# Reading a nanobody interface with a Swt1-like HEPN domain protein

The target, from a Swt1-like HEPN domain-containing protein of Anaerobacillus: MNEKELEYMKSAYGMLYEIEVKLDRMIVANLTKKYGYTWLLQRYETKTALHTRISYFVRYPNTLPHFTEDQIKLLYKLPNIRNKIAHAVLIDESEYKQIEKCYRLVKRQPIRKRERKSLIS

The starting binder, a nanobody (VHH): QVQLQESGGGLVQAGGSLRLSCAASGRTSSVDAMGWFRQAPGKEREFVAAINLKSGSTKYVDSVKGRFTISRDNSKNTVYLEMNSLKPEDTAVYYCGASLVGDTGLRDPGWYVYWGQGTQVTVSS

Modelled complex:
């Protein structure tokens, strides 16, 4: 792996790292607020696998910041790409662009879900 | 937004057969794989079988290989689990799950974003 390829892979890993950290922060902040810290400690491991972390956004759609089904499907492509990077397998341009798209998608999300005013009790 | 409905569970004698069905409704075009899991009282949910809905590729836990067959009917958005040579240790609630990806990791329930309510299978000796 030459120097250009190494910088390419470092950049991809950096984006993945930031995605994972932010998804974790979103899960912890919102589920703690809704259900309490003791509840969260019994159900959530901060070192869990990426695909399990993504699944929380489908399982708690009213508590976690929203991702559409298409966005969730896009996020679910990341665990395989992460495994390639972890084994020092060079990822292709399509995989890199997939990470970039997910990175922008996740980066734009707030850590805490925005509260909505109830118009009907 | 996919809803899953299991059916076909029941009571059967050891050595018998059952066919479970899992009908998917809603935005089913986004679902790339479906799987069966089971949970006996006091135990964790266990992977049984999975099928990639695009390729038809299947995976099984070792304890059911040669006895269980997972299959699909894409025209009905339905997945089946044909269970033959049933044993008392197959007794459990069987859950159907749906995944938005079909490539890897389908033995782990964390890959499944939609779940049915479960159907009871009881195998008497």
């Amino acid at each position: 792996m030459n120097e250009k390829e190494l910088e390419y892979m470092k950049s991809a890993y950096g984006m993945l790292y930031e995605i994972e950290v932010k998804l974790d922060r979103m899960i912890v902040a919102n589920l703690t607020k809704k259900y309490g810290y003791t509840w969260l400690l019994q159900r959530y491991e901060t070192k869990t696998a990426l695909h399990t972390r993504i699944s929380y956004f489908v399982r708690y759609p009213n508590t976690l910041p929203h991702f559409t089904e298409d966005q969730i499907k896009l996020l679910y492509k990341l665990p395989n790409i992460r495994n390639k990077i972890a084994h020092a397998v060079l990822i292709d341009e399509s995989e890199y662009k997939q990470i970039e798209k997910c990175y922008r998608l996740v980066k734009r999300q707030p850590i805490r879900k925005r509260e909505r005013k109830s118009l009907i009790s | 937004q996919v809803q899953l409905q299991e059916s076909g569970g029941g009571l059967v004698q050891a050595g018998g057969s059952l066919r479970l069905s899992c009908a998917a409704s809603g935005r089913t075009s986004s679902v790339d794989a479906m799987g069966w899991f089971r949970q006996a009282p006091g135990k964790e949910r266990e992977f049984v079988a999975a099928i990639n809905l695009k390729s038809g590729s299947t995976k099984y836990v070792d304890s059911v290989k040669g006895r269980f067959t997972i299959s699909r009917d894409n025209s009905k958005n339905t997945v089946y689990l044909e269970m033959n040579s049933l044993k008392p240790e197959d007794t459990a609630v069987y859950y159907c799950g749906a995944s938005l990806v079909g490539d890897t990791g389908l033995r782990d329930p964390g890959w499944y974003v939609y779940w049915g309510q479960g159907t009871q299978v009881t195998v008497s000796s």

Numbering runs sequentially along each chain, not by an antibody scheme. The site lies on target helices. It offers polar H51, T52, S55 and N80, nonpolar surface at V58, I72, Y76 and P79, and charges at E69, D70, K73 and K77. The starting nanobody meets target K73 through its CDR1 loop and makes most of its other contacts through CDR3.

All structures and outcomes here are computed, and none has been checked by experiment. Each variant is made from the best design so far, called the template, and compared with it. Swaps always refer to binder residues.

## 1. D32E

Binder D32, in CDR1, forms a salt bridge with target K73. D32E keeps the charge and adds one carbon of reach. Predicted affinity is about unchanged, and the template keeps D32. The variant has no reliable pose, so whether the bridge survives is unknown.

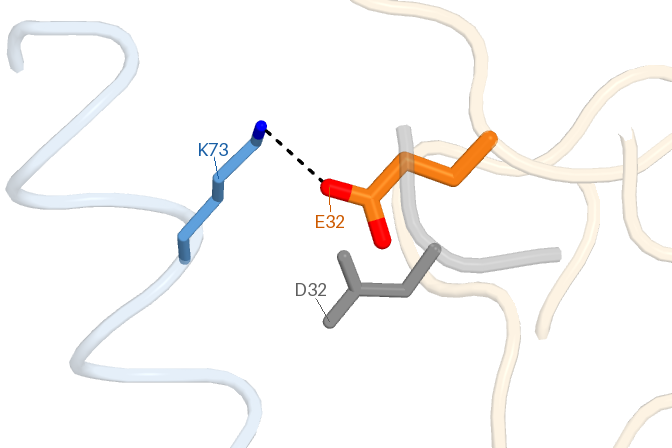
D32E beside target K73, with the old side chain gray, the new one orange and the target residue blue. Only one of the repeated predictions is pictured each time, with dashes for its possible hydrogen bonds; a bond that most other predictions lack is treated as absent in the text.

## 2. T104Q, G110T and W111Y

These swaps all fall in CDR3. Binder T104 hydrogen-bonds to and rests against target N80, G110 grazes target H51, and W111 lies against target H51, Y76 and P79. The variant comes out far ahead in the prediction and becomes the template.

Q104 hydrogen-bonds to the target backbone at Y76 and N80, the backbone of T110 bonds to target Y76, and Y111 covers the same residues as the tryptophan. Elsewhere, binder R27 gains a salt bridge with target D70, while binder L100 and Y114 settle against target E69. The new hydrogen bonds may seat the loop better, but no single swap can take the credit.

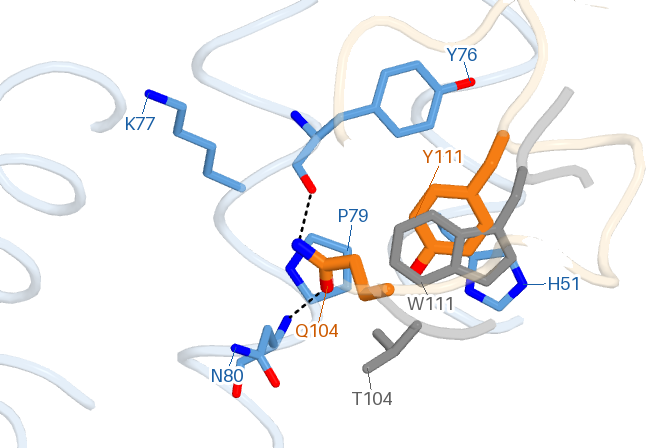
W111Y and T104Q with target H51, Y76, K77, P79 and N80.

## 3. V113D

Binder V113 makes a nonpolar contact with target V58, and V113D puts a carboxylate there. Predicted affinity falls sharply. No dependable pose emerges, but a likely cost is stripping water from a charge beside a hydrocarbon surface that offers nothing in return.

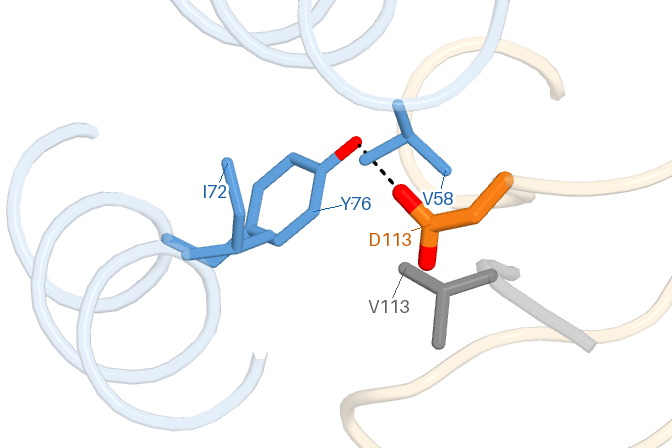
V113D with target V58, I72 and Y76.

## 4. Y111R

The ring of binder Y111 lies against target H51, Y76 and P79. Y111R replaces it with a flexible, positively charged chain. The modelled interaction gets much weaker, and the binder cannot be placed with confidence. These target residues all contain rings, and a broad aromatic face probably suits them better than arginine does.

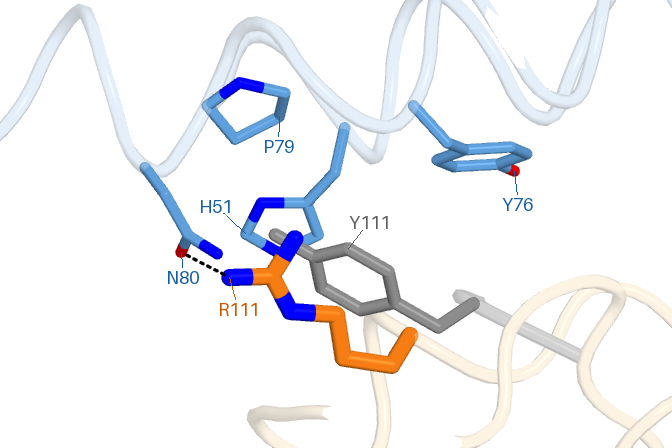
Y111R with target H51, Y76, P79 and N80.

## 5. Q104I

Q104I puts a branched hydrocarbon in place of the amide that bonds to the target backbone at Y76 and N80. This variant is predicted to bind far more weakly.

I104 rests on target P79 and N80, but its side chain cannot form hydrogen bonds. Further away, binder R27 loses its bridge to target D70, and binder Y114 its packing against target E69. The cost may thus combine lost local bonds with a shift across the interface.

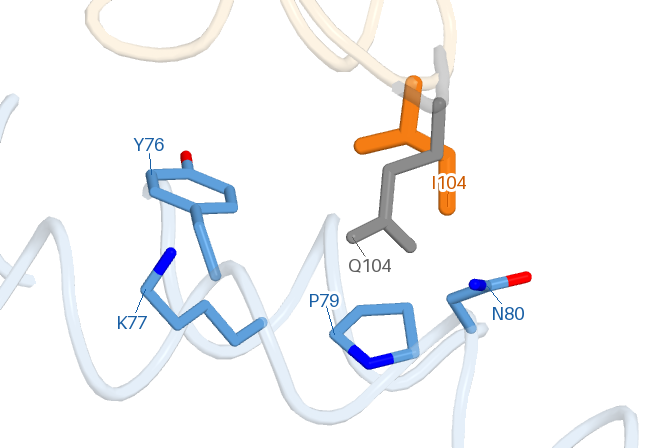
Q104I with target Y76, K77, P79 and N80.

## 6. D103N

Binder D103, in CDR3, has no lasting contact with the target. D103N removes its charge while keeping its shape. The variant comes out behind in the prediction. N103 only brushes target N80, and the contacts do not explain the loss.

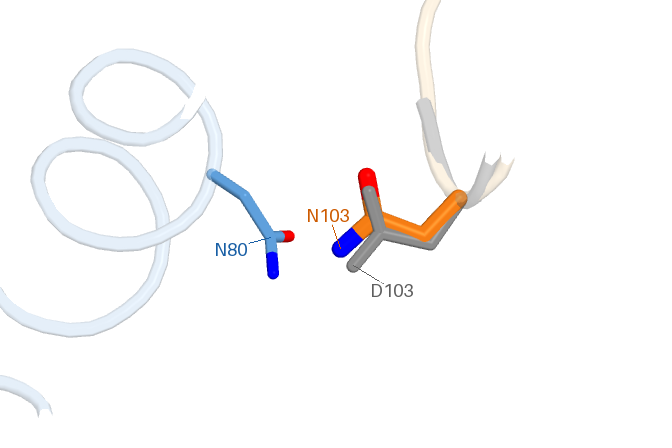
D103N beside target N80.

## 7. S30N, Y111W and Y114N

Binder S30 hydrogen-bonds to target E69 and, through its backbone, to target K73. Y111 covers target H51, Y76 and P79, while Y114 bonds to and leans on target E69. With all three swapped, predicted affinity falls steeply.

N30 and W111 keep their predecessors' contacts and add some, but N114 no longer holds the target. Binder R27 loses target D70, and binder L100 comes away from target E69 and K73. Removing the ring at 114 is a plausible cause, although the swaps cannot be separated here.

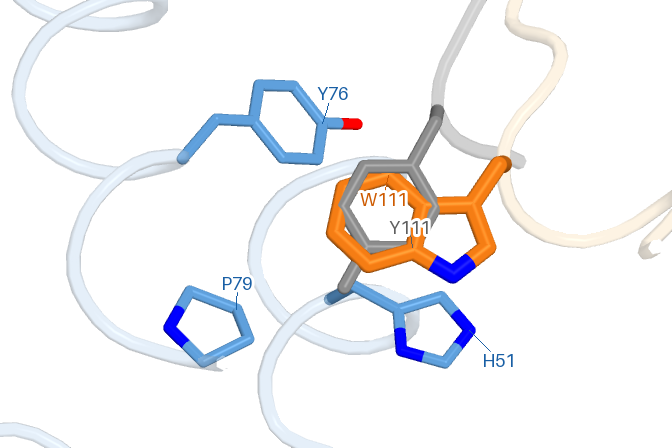
Y111W with target H51, Y76 and P79.

## 8. R27K

Binder R27, in CDR1, forms salt bridges with target E69 and D70. R27K keeps the positive charge on a smaller group. The modelled interaction gets far weaker.

K27 bridges only to E69. Binder L100 and Y114 stop packing on that glutamate, and binder T110 loses its backbone bond to target Y76, though new bonds to target H51 appear. Arginine's wide guanidinium group can probably span neighbouring acids in a way that lysine's amine cannot.

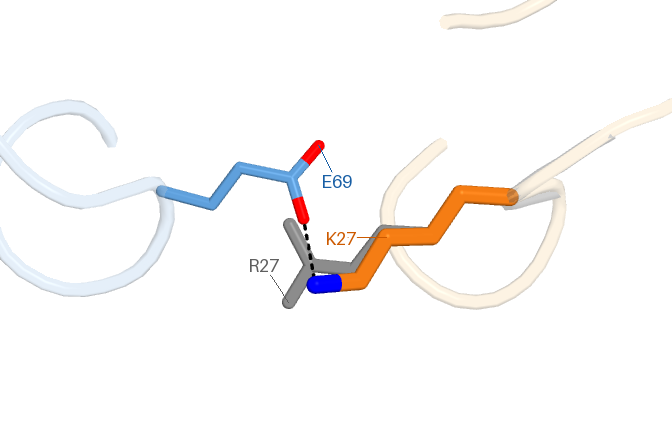
R27K beside target E69, with the old binder laid onto the new pose.

## 9. Y114F

Binder Y114 both hydrogen-bonds to target E69 and lies against it. Y114F removes only the hydroxyl. The variant is predicted to bind more weakly.

F114 sits against target V58 instead. Binder S30 and L100 lose contacts with target E69, L100 picks up target Y76, and binder R27 loses target D70. The hydroxyl seems to help hold the nanobody toward the acidic patch.

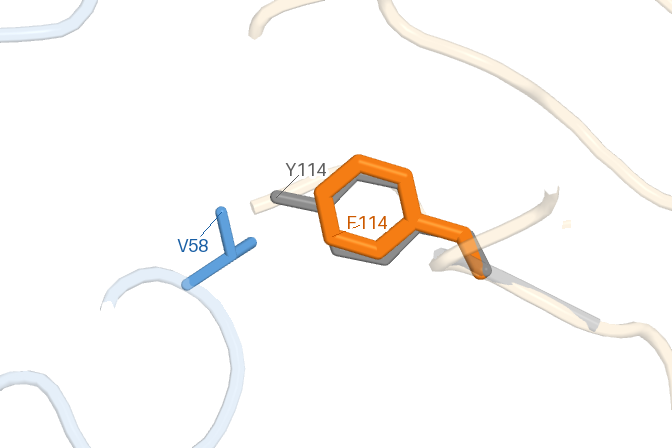
Y114F beside target V58, with the old binder superimposed on the new pose.

## 10. V113L

V113L enlarges the binder side chain that touches target V58, keeping it nonpolar. In the prediction, this variant comes out far behind.

L113 reaches target S55 as well as V58, yet binder R27, S30 and L100 lose contacts at target E69 and D70. The extra bulk may nudge the binder out of position, so that a local gain is paid for elsewhere.

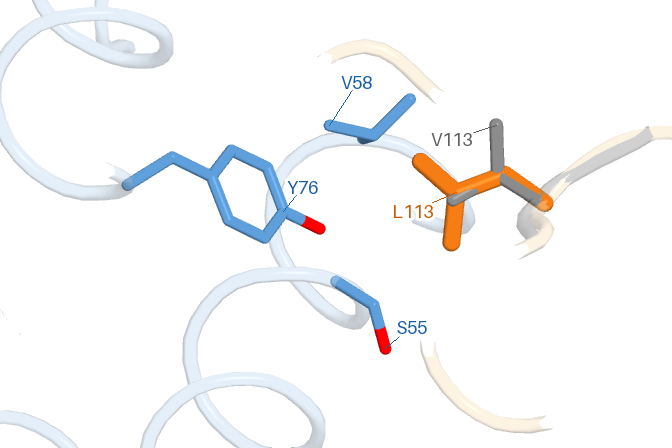
V113L with target S55, V58 and Y76, with the old binder laid onto the new pose.

## 11. Q104S, Y111L and V113E

These swaps shorten binder Q104, which bonds to the target backbone, remove the ring facing target H51, Y76 and P79, and put an acid beside target V58. Predicted affinity falls a long way. There is no trustworthy pose to inspect. The result echoes Y111R and V113D, but the share of each swap is unknown.

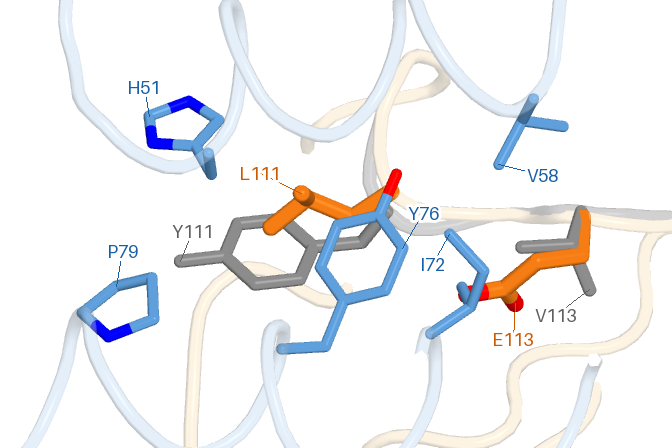
Y111L and V113E with target H51, V58, I72, Y76 and P79, with the variant laid onto the template's pose.

## 12. Q104E

Binder Q104 bonds to the target backbone at Y76 and N80, and Q104E turns its amide into a similarly shaped acid. The modelled interaction becomes much weaker.

E104 still touches target N80, but the hydrogen bonds are gone, as are contacts made by binder R27, L100 and T110. Glutamine can donate hydrogen bonds to backbone carbonyls, whereas charged glutamate cannot and may be repelled by them.

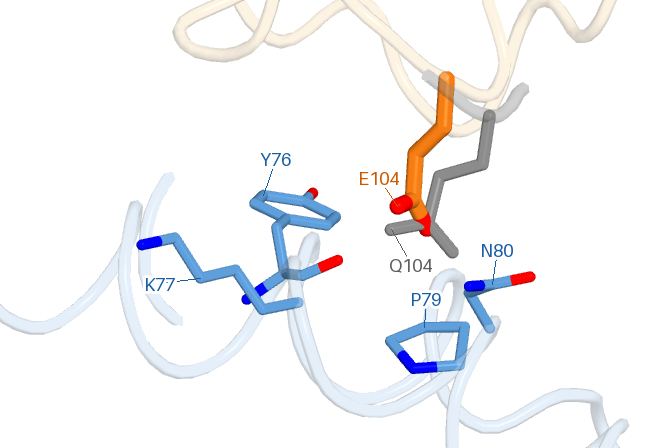
Q104E with target Y76, K77, P79 and N80.

## 13. L100E

Binder L100 nestles against target E69, I72 and K73. L100E makes this CDR3 position acidic. Predicted affinity falls.

The nanobody adopts a different pose, in which E100 hydrogen-bonds to target H51 and T52. A carboxylate probably fits poorly in the original spot, near nonpolar I72 and the like charge of E69.

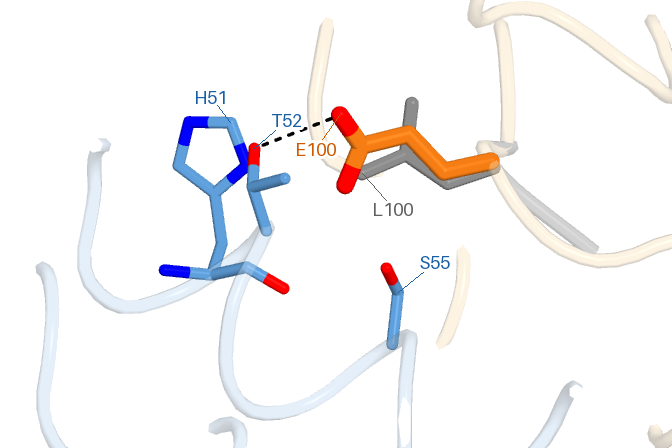
L100E with target H51, T52 and S55, with the old binder superimposed on the new pose.

## 14. D108V

Binder D108 hydrogen-bonds to target H51. D108V substitutes a small nonpolar side chain. The variant is predicted to bind more tightly and becomes the template.

V108 hardly reaches H51, while binder T110 now bonds to that histidine and rests on target S55. The loop may settle more comfortably this way. However, the same T110 bond appears in several variants that fare worse, so it cannot explain the gain alone.

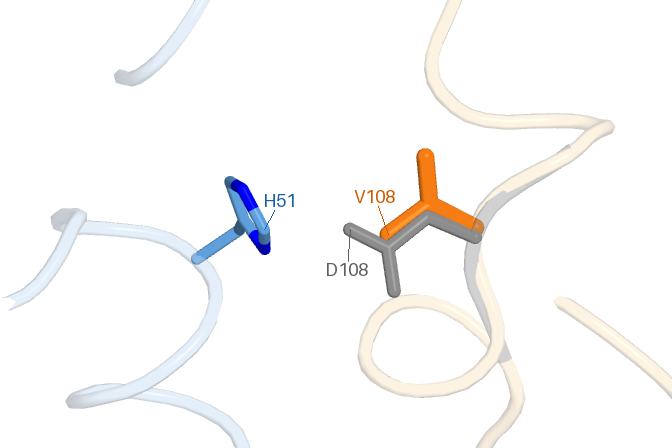
D108V beside target H51.

## 15. V113A

In this template, binder V113 touches target V58 and Y76. V113A trims it to a methyl group. A large fall in predicted affinity follows.

A113 retains only V58, and binder Y111 also loses its packing on target Y76. Binder L100 leaves target E69, and new contacts from binder Q1 and T110 do not compensate. Taken with the aspartate and leucine results, this suggests that both size and nonpolar character matter at 113.

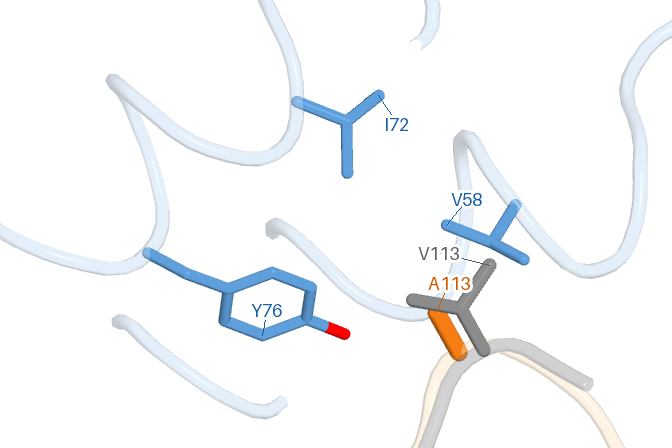
V113A with target V58, I72 and Y76.

## 16. T110D

Binder T110 bonds to target H51, rests on target S55 and uses its backbone to bond to target Y76. T110D introduces a carboxylate. The modelled interaction gets stronger, and this variant is the new template.

D110 keeps the S55 and Y76 contacts, and trades the H51 bond for a hydrogen bond and packing with target T52. A carboxylate is a good acceptor for a threonine hydroxyl, which may account for the gain.

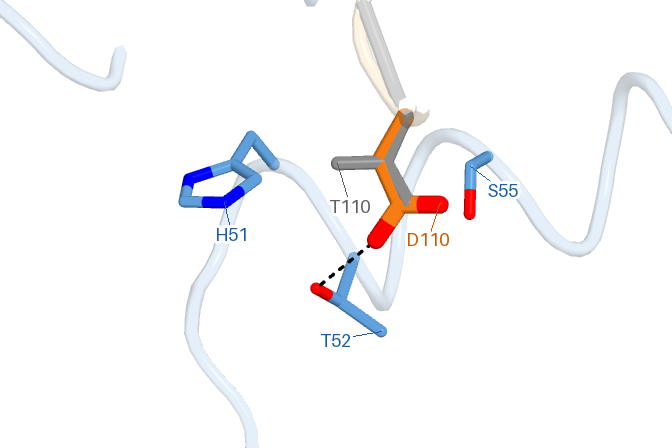
T110D with target H51, T52 and S55.

## 17. T58A, Q104S and V108D

Binder T58, in CDR2, makes no regular target contact. Binder Q104 bonds to the target backbone at Y76 and N80, and V108 skims target H51. With all three swapped, predicted affinity stays about level, and the template is retained.

A58 likewise makes no regular contact, S104 only grazes target Y76 and N80, and D108 restores the bond to target H51. Earlier results at 104 and 108 would suggest a loss, and the contacts do not explain its absence. Small, neutral serine may be tolerated where isoleucine and glutamate are not, or these positions may matter less alongside binder D110.

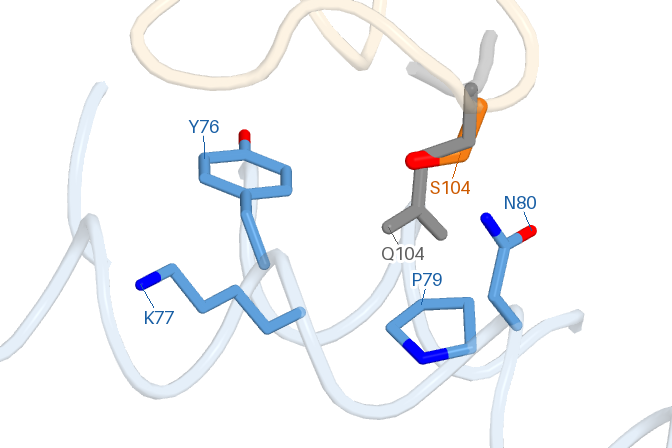
Q104S with target Y76, K77, P79 and N80.

## 18. L100E, V108Q and Y111N

Binder L100 lies against target E69, I72 and K73, V108 lightly touches target H51, and Y111 covers target H51, Y76 and P79. Each swap makes its position more polar. The variant comes out far behind in the prediction, with no well-defined pose. Lost packing at 100 and 111 would fit the earlier single swaps, though none is isolated here.

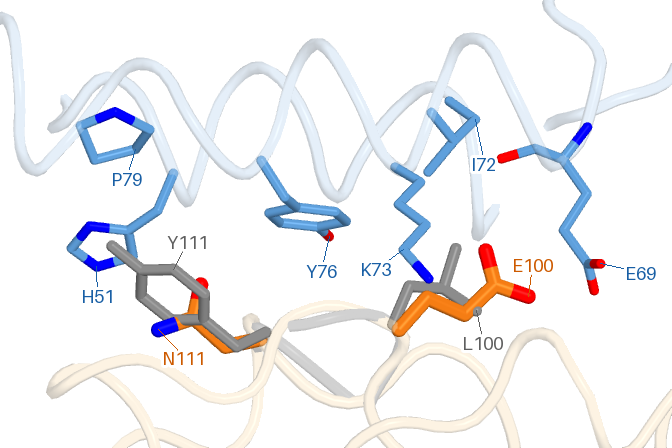
Y111N and L100E with target H51, E69, I72, K73, Y76 and P79, with the variant laid onto the template's pose.

## The resulting design and what the target favors

The best design is variant 16, with this sequence: QVQLQESGGGLVQAGGSLRLSCAASGRTSSVDAMGWFRQAPGKEREFVAAINLKSGSTKYVDSVKGRFTISRDNSKNTVYLEMNSLKPEDTAVYYCGASLVGDQGLRVPDYYVYWGQGTQVTVSS

Relative to the start it carries T104Q, D108V, G110D and W111Y, all in CDR3, and it is predicted to bind far more tightly.

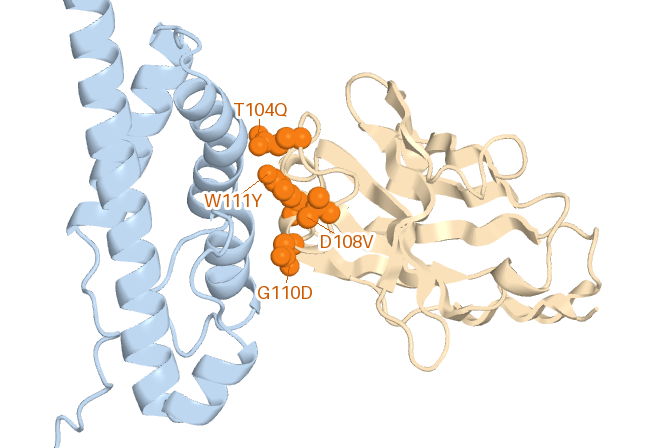
The whole final complex, with the target pale blue, the binder pale orange and side chains that differ from the start as orange spheres.

The predictions favor a closely fitted nonpolar centre. Binder L100 meets target I72, V101 meets target Y76, and an aromatic ring at 111 covers target H51, Y76 and P79. Against target V58, valine at 113 does much better than the smaller, larger or charged residues tried.

Around this centre, they favor particular polar groups. Binder R27 spans target E69 and D70, binder S30 and Y114 hydrogen-bond to E69, and binder D32 pairs with target K73, with glutamate at 32 faring about equally. Aspartate at 110 suits target T52 and S55. Glutamine at 104 reaches the target backbone and valine at 108 helps when introduced, although variant 17 suggests that neither is indispensable.

The predictions argue against acids at binder positions 100, 104 and 113, isoleucine at 104, asparagine at 103, and loss of the ring at 111. They also disfavor lysine at 27 and phenylalanine at 114, seemingly mild swaps that cost contacts with the target's acidic patch.